Side-chain recognition between a minibinder and an Lrp/AsnC regulator

The target is an Lrp/AsnC family transcriptional regulator from Actinomycetota: MDDIDREILRELQKDGRLTNQELAQRVGLTASPCMRRVRQLEQDGVIQGYRAVVDPDAVGRGFEVLVSIERDTREVAAFEEALQTLPDVVEAYRLMGSPACLLRVAVADLAAYEKLWTEKLTTLPGVTAVNSQIIMKPIKEPVGLPVER

The starting design is a 90-residue minibinder: MTLEEAMKELQEVARAAMQKILEDPNGDMFQANLLGQEIEIAEYAANSPGLLKYLLSFIEEEIKLFPEFKDALSKIYDVIKKEYERQKAQ

A model of the two together, with the target as the first chain:
Amino acid sequence: MDDIDREILRELQKDGRLTNQELAQRVGLTASPCMRRVRQLEQDGVIQGYRAVVDPDAVGRGFEVLVSIERDTREVAAFEEALQTLPDVVEAYRLMGSPACLLRVAVADLAAYEKLWTEKLTTLPGVTAVNSQIIMKPIKEPVGLPVER
Amino acid sequence: MTLEEAMKELQEVARAAMQKILEDPNGDMFQANLLGQEIEIAEYAANSPGLLKYLLSFIEEEIKLFPEFKDALSKIYDVIKKEYERQKAQ
Repeated sequence: MDDIDREILRELQKDGRLTNQELAQRVGLTASPCMRRVRQLEQDGVIQGYRAVVDPDAVGRGFEVLVSIERDTREVAAFEEALQTLPDVVEAYRLMGSPACLLRVAVADLAAYEKLWTEKLTTLPGVTAVNSQIIMKPIKEPVGLPVER
Repeated sequence: MTLEEAMKELQEVARAAMQKILEDPNGDMFQANLLGQEIEIAEYAANSPGLLKYLLSFIEEEIKLFPEFKDALSKIYDVIKKEYERQKAQ
């Protein structure tokens, strides 16, 4: 991966909707060689995909909670499988130490979170504790990965 | 009632509700935790329409859970809702 490829990644992380011509101009190529480099980055799995970034309030999911979970280590596979089926869980991580798992949940309001907590989170396989921390304000928007050497 | 007075009264009601949960051997610790977070949110909410909206959601649930505080909570709700709508219109 050379410096031109890094510039392509940098520009696409800022605006994934750039046309091939716009991207080529920004990185100092004509459209055809630029498009070939983008395709190669996609084929190599360096570019894993493109996604819209959605305003949670606009889709009625402005109530966000960080959820810390402790669970029985013998039930990790069942726990993680069940977790995949919960659309309100928008991020999830298995962690070293405690807590064992951290989730980001996005729902409409407190009542929706209480229902999710009662019906889904506490009933996940092996769960022994659920701690909820309401997100008051997102401080930093996702900015992509630094791609400099 | 001013917004500042409403926030202070909300915190007092939340502490009283939390006390009732802690005194109950079968008290719902999930609710006690949420009341604690409400107390913190109320400290920062005055100039945040997002946090004002959260407080309205908290109060709606508390009226259902603690009918003994309904009159106080309804007054607080009206003050916060008015301010939320004022800030949202800007």

The site on the target combines a helix bearing Leu110, Ala111, Glu114 and Trp117 with strand residues including Phe63, Glu64, Ser132 and Ile134. Loops contribute Gly62, Asp109, Ile135, Met136 and Pro138. All structures and binding effects described here are computed, and experiments would be needed to confirm them.

The starting design is the current lead at the outset. It has no reliably modelled pose, so the contacts of its residues are unknown. The first candidate carries I41F, which exchanges a branched side chain for an aromatic ring in the binder's second helix. It is predicted to bind worse, and it offers no dependable pose to explain why.

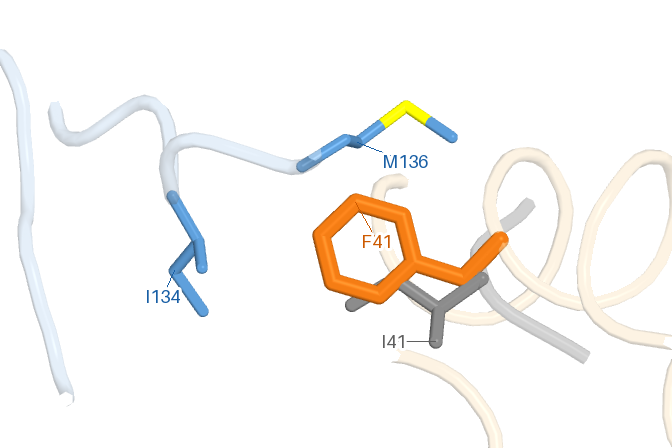
I41F is shown with the old side chain in gray, the new one in orange, and target Ile134 and Met136 in blue. Each close-up shows one of several predicted models, with close polar atoms joined by dashes; the discussion ignores those that don't recur across predictions.

F30S/L51E replaces hydrophobic residues in the second and third helices with polar ones. The pair is predicted to impair binding. The pose stays uncertain, and neither mutation can be singled out.

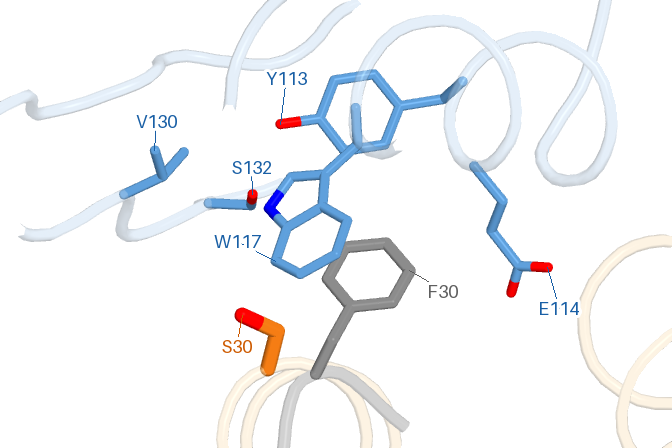
F30S is shown with target Tyr113, Glu114 and Trp117.

F30Y adds a hydroxyl to the ring of binder Phe30. This candidate is predicted to bind worse, again without trustworthy contacts to interpret.

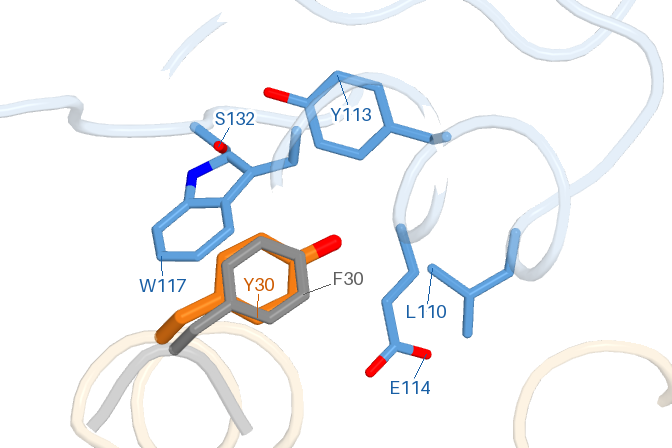
F30Y is shown with target Leu110, Glu114 and Trp117.

F30N/Q37S puts smaller, polar side chains at two positions in the second helix. Predicted binding is impaired, and the binder's placement remains unresolved.

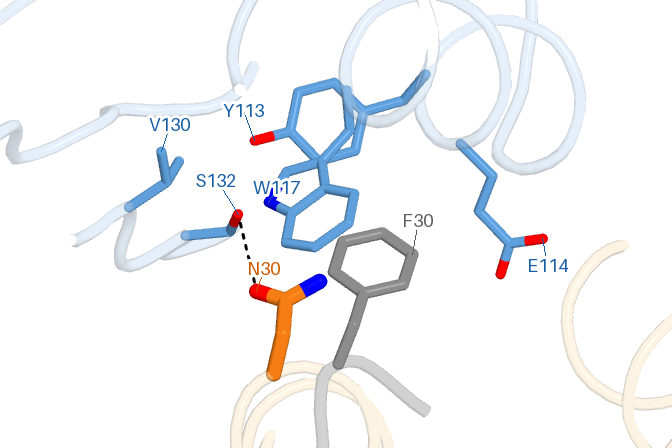
F30N is shown with target Glu114, Trp117 and Ser132.

F30M/Y54F trades the ring of binder Phe30 for a flexible thioether and strips the hydroxyl from binder Tyr54. The combination is predicted to bind worse. No settled pose reveals which change matters.

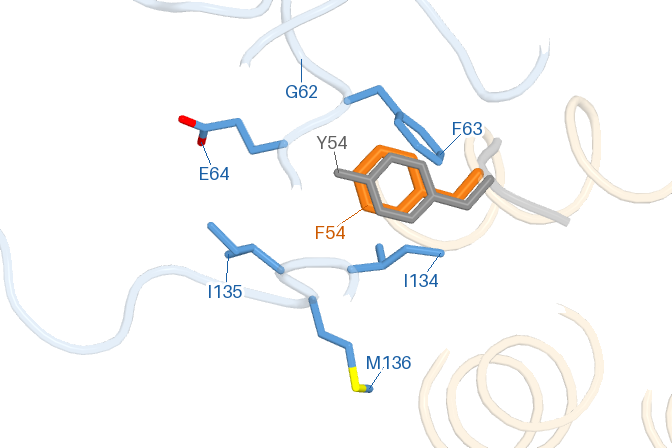
Y54F is shown with target Gly62, Phe63, Ile134 and Ile135.

Q37D shortens binder Gln37 and gives it a negative charge. The mutation is predicted to impair binding, though the model is too uncertain to supply a cause.

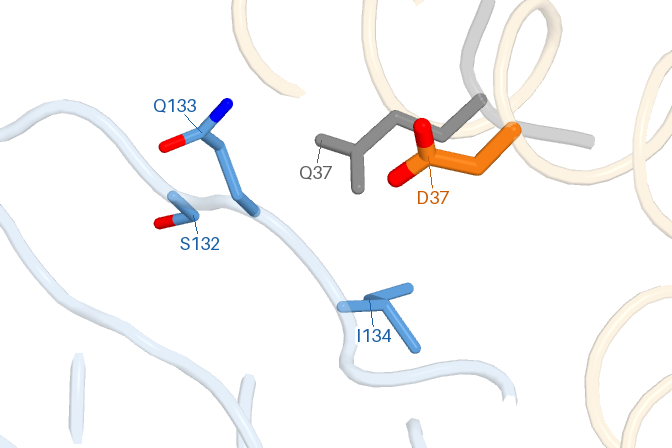
Q37D is shown with target Ser132, Gln133 and Ile134.

Q37K/L51I places a positive charge at the same position and shifts the branch point of binder Leu51. This candidate is predicted to bind worse, and it too lacks a defined pose.

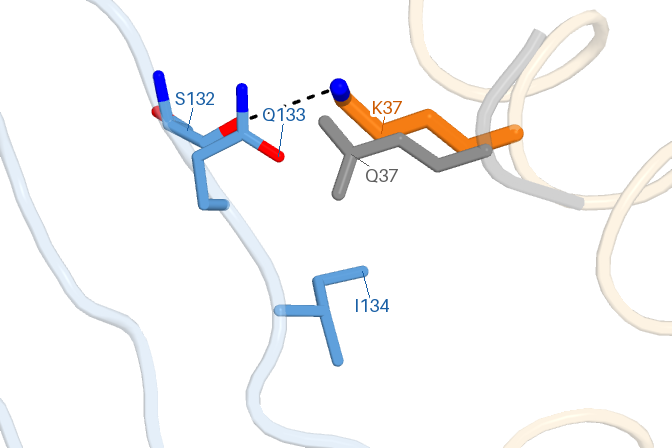
Q37K is shown with target Ser132, Gln133 and Ile134.

F58Y adds a hydroxyl to Phe58 in the binder's third helix. It is predicted to impair binding, with no reliable geometry to examine. The starting design remains the current lead.

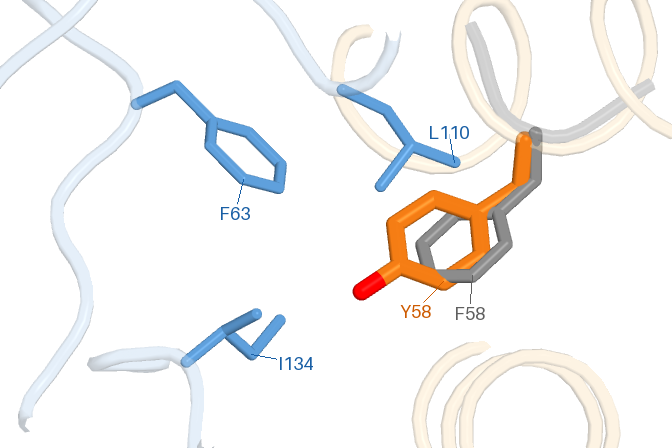
F58Y is shown with target Phe63, Leu110 and Ile134.

F30H replaces the phenyl ring of binder Phe30 with a smaller, polar imidazole. It is predicted to improve binding and is carried forward. The binder now takes a well-defined pose, in which His30 lies against target Glu114 and Trp117 and hydrogen bonds to both. Histidine probably suits this spot because it holds a donor and an acceptor within a compact, flat ring, a combination missing from the other residues tried here.

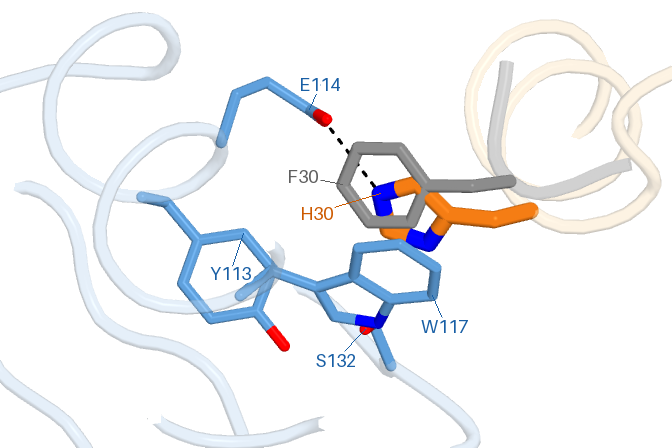
F30H is shown with target Tyr113, Glu114 and Trp117.

S57T adds a methyl group to binder Ser57, which hydrogen bonds from the third helix to the backbone of target Leu110. The candidate is predicted to bind far worse than the current lead, and its pose becomes uncertain. A close approach to the target backbone may leave no room for a branched side chain.

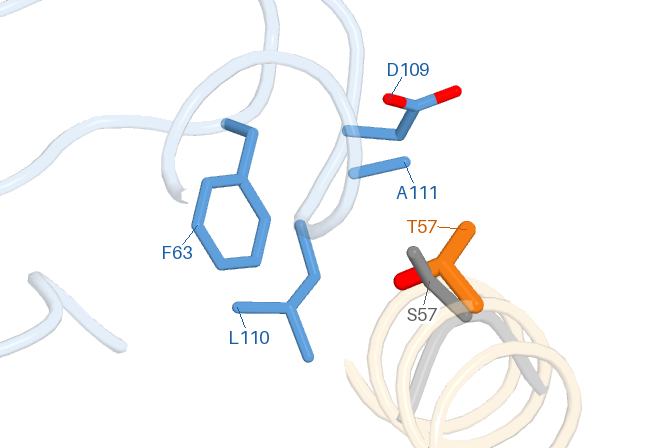
S57T is overlaid on the earlier design's pose, with target Asp109, Leu110 and Ala111.

G50R installs a long, cationic side chain at binder Gly50, a third-helix position with no persistent target contact. It is predicted to bind better, making F30H/G50R the current lead. Arg50 forms salt bridges with target Asp57 and Glu64 and a hydrogen bond to the backbone of target Gly62. The gain likely comes from reaching acidic groups that glycine cannot, and arginine may also steady the helix.

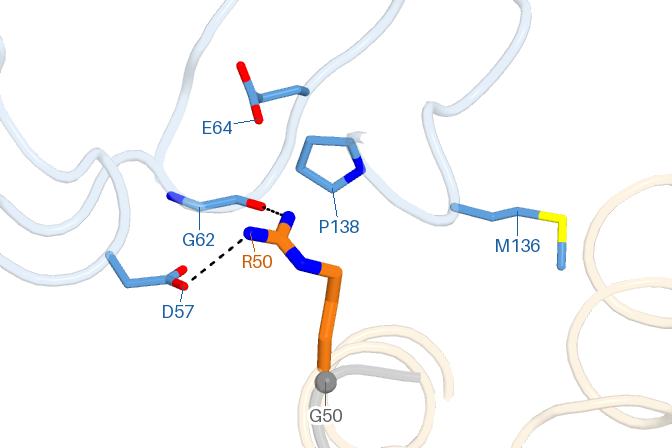
G50R is shown with target Asp57, Gly62 and Glu64.

F58W enlarges binder Phe58, which rests against target Leu110 and Ile134. The mutation is predicted to impair binding severely. Trp58 touches the same residues, but binder Tyr54 loses its hydrogen bond to the backbone of target Ile135. This suggests that the extra bulk disturbs the neighboring fit.

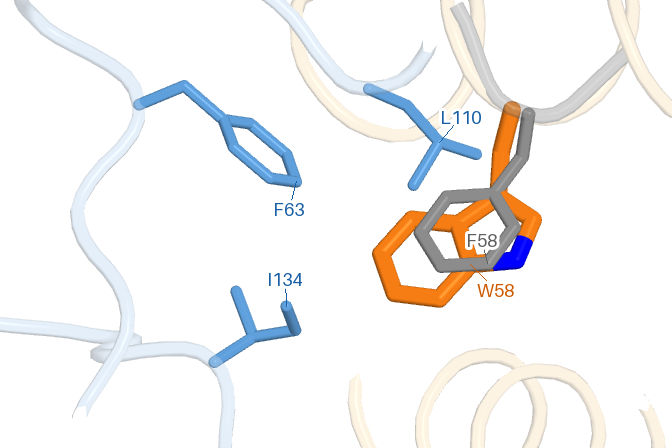
F58W is shown with target Phe63, Leu110 and Ile134.

F58Y is now tested in the current lead, altering the same contact with target Leu110 and Ile134. It is predicted to bind much worse. Tyr58 keeps Leu110 but meets target Phe63 in place of Ile134, while binder Arg50 gains contacts with target Pro138 and the Ile135 backbone. Hydrogen bonds are lost from binder His30 to target Trp117, and from binder Asn33 and Gln37 to the backbone of target Ser132. As with tryptophan, a side chain larger than phenylalanine appears to shift the interface.

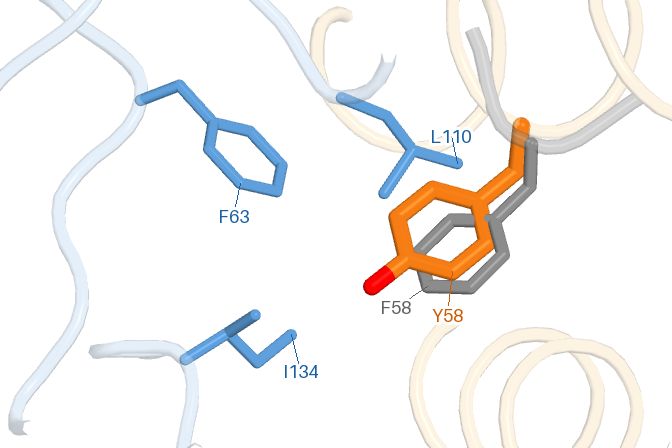
F58Y is shown with target Phe63, Leu110 and Ile134.

H30N substitutes an amide for the binder imidazole that engages target Glu114 and Trp117. Predicted binding is far worse. Asn30 still touches and hydrogen bonds to Trp117 but lets go of Glu114. New packing by binder Leu34, Gln37 and Arg50 does not compensate. Asparagine is probably too short to bridge both partners.

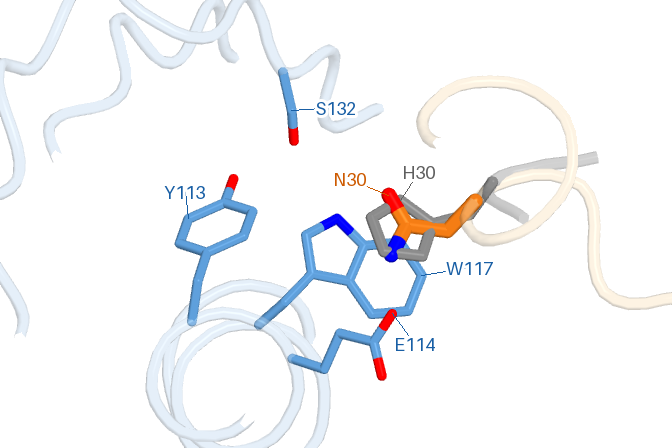
H30N is shown with target Tyr113, Glu114 and Trp117.

N33K changes binder Asn33, which hydrogen bonds from the second helix to the backbone of target Ser132. The candidate is predicted to bind about as well, and the current lead stands. Lys33 gives up that bond and only grazes target Asn131, so the bond seems to contribute little on its own.

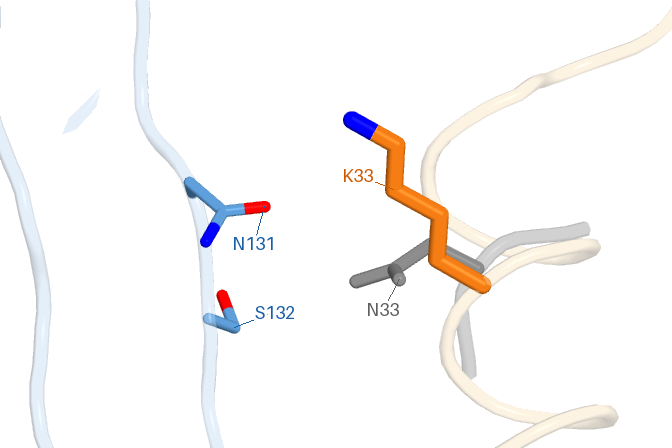
N33K is shown with target Asn131 and Ser132.

H30R brings a positive charge to the binder position that contacts target Glu114 and Trp117. It is predicted to impair binding greatly. Arg30 forms a salt bridge with Glu114 and leans on Trp117, but no longer hydrogen bonds to the tryptophan. Binder Asn33 also loses its bond to target Ser132. Charge pairing apparently cannot replace the geometry of the histidine ring.

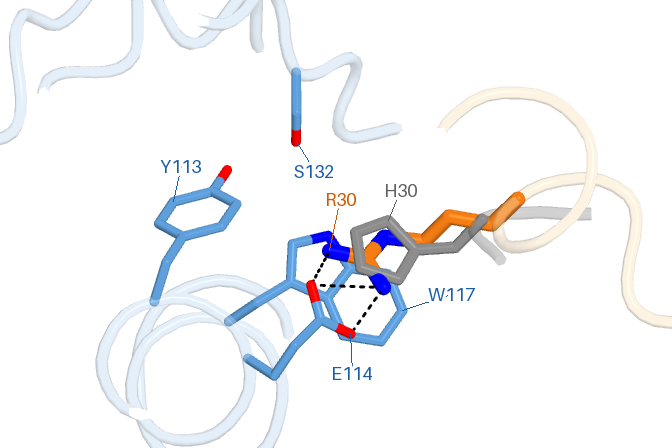
H30R is shown with target Tyr113, Glu114 and Trp117.

L51V shortens Leu51, which extends from the binder's third helix to target Met136. This candidate is predicted to bind far worse. Val51 makes no lasting contact with the target. Lost hydrophobic packing is the likely cause, perhaps compounded by valine's lower preference for helices.

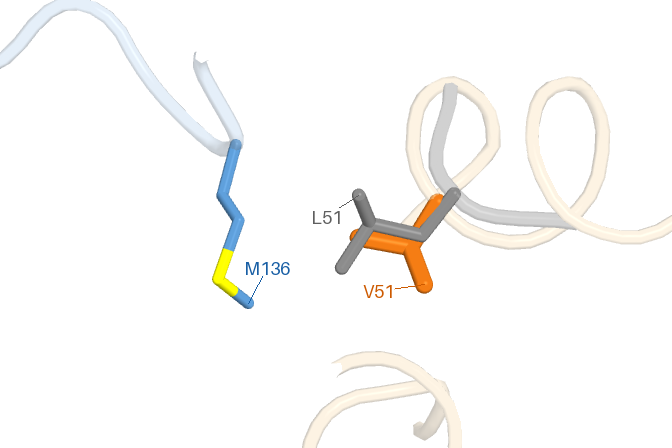
L51V is shown with target Met136.

Q31F/E61Y introduces aromatic rings into the second and third helices. Binder Gln31 hydrogen bonds to target Glu114, while binder Glu61 sits against target Leu110 and Ala111. The pair is predicted to improve binding and is kept. Phe31 only brushes Leu110 and Glu114, whereas Tyr61 lies across Leu110, Ala111 and Glu114. Binder Leu34 also gains contact with target Ile134, although binder Asp28 comes close to the like charge of Glu114. Broader coverage of the target helix and removal of an acidic side chain may explain the gain, but neither mutation is tested alone.

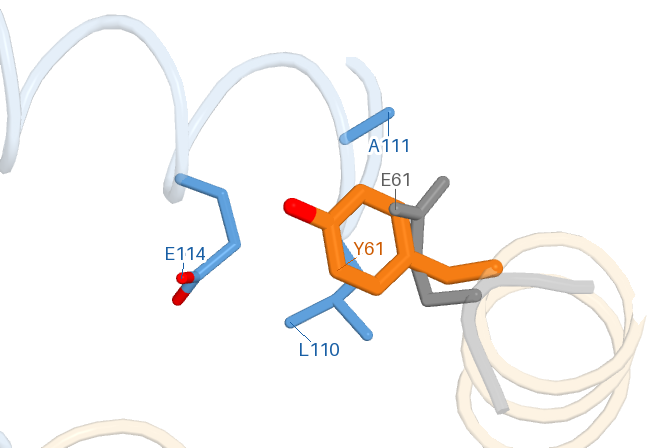
E61Y is shown with target Leu110, Ala111 and Glu114.

The best design of the series carries F30H/Q31F/G50R/E61Y and is predicted to bind far better than the start, with a confidently modelled interface: MTLEEAMKELQEVARAAMQKILEDPNGDMHFANLLGQEIEIAEYAANSPRLLKYLLSFIEYEIKLFPEFKDALSKIYDVIKKEYERQKAQ

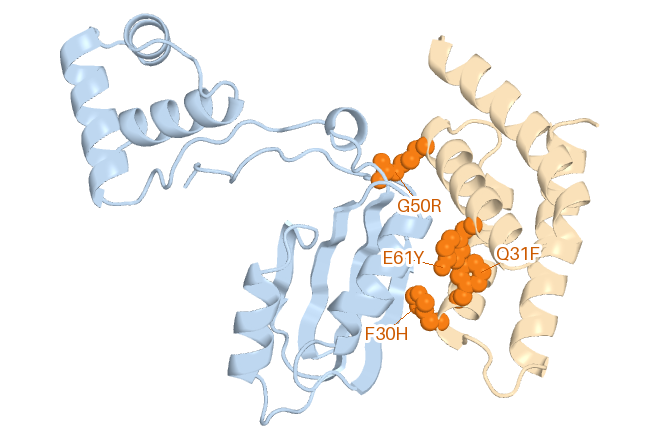
The final complex is shown with the target in pale blue, the binder in pale orange, and the side chains that differ from the start as orange spheres.

The predictions favor a binder with a closely fitted hydrophobic center and polar anchors around it. In the modelled center, binder Leu34, Ile41, Tyr44, Leu51 and Phe58 together cover target Leu110, Ile134 and Met136. Position 51 does best with the reach of leucine, and position 58 with an unmodified phenyl ring. Binder Gln37, Tyr54 and Ser57 supply hydrogen bonds to the target backbone.

The favored anchors are histidine at position 30, bridging target Glu114 and Trp117, and arginine at 50, pairing with target Glu64. Aromatic residues at 31 and 61 are favored as a pair, while position 33 tolerates lysine. The predictions argue against added bulk at 41 or 58, branching at 57, a shorter side chain at 51, aspartate at 37, and replacing His30, even with a residue whose charge complements the target.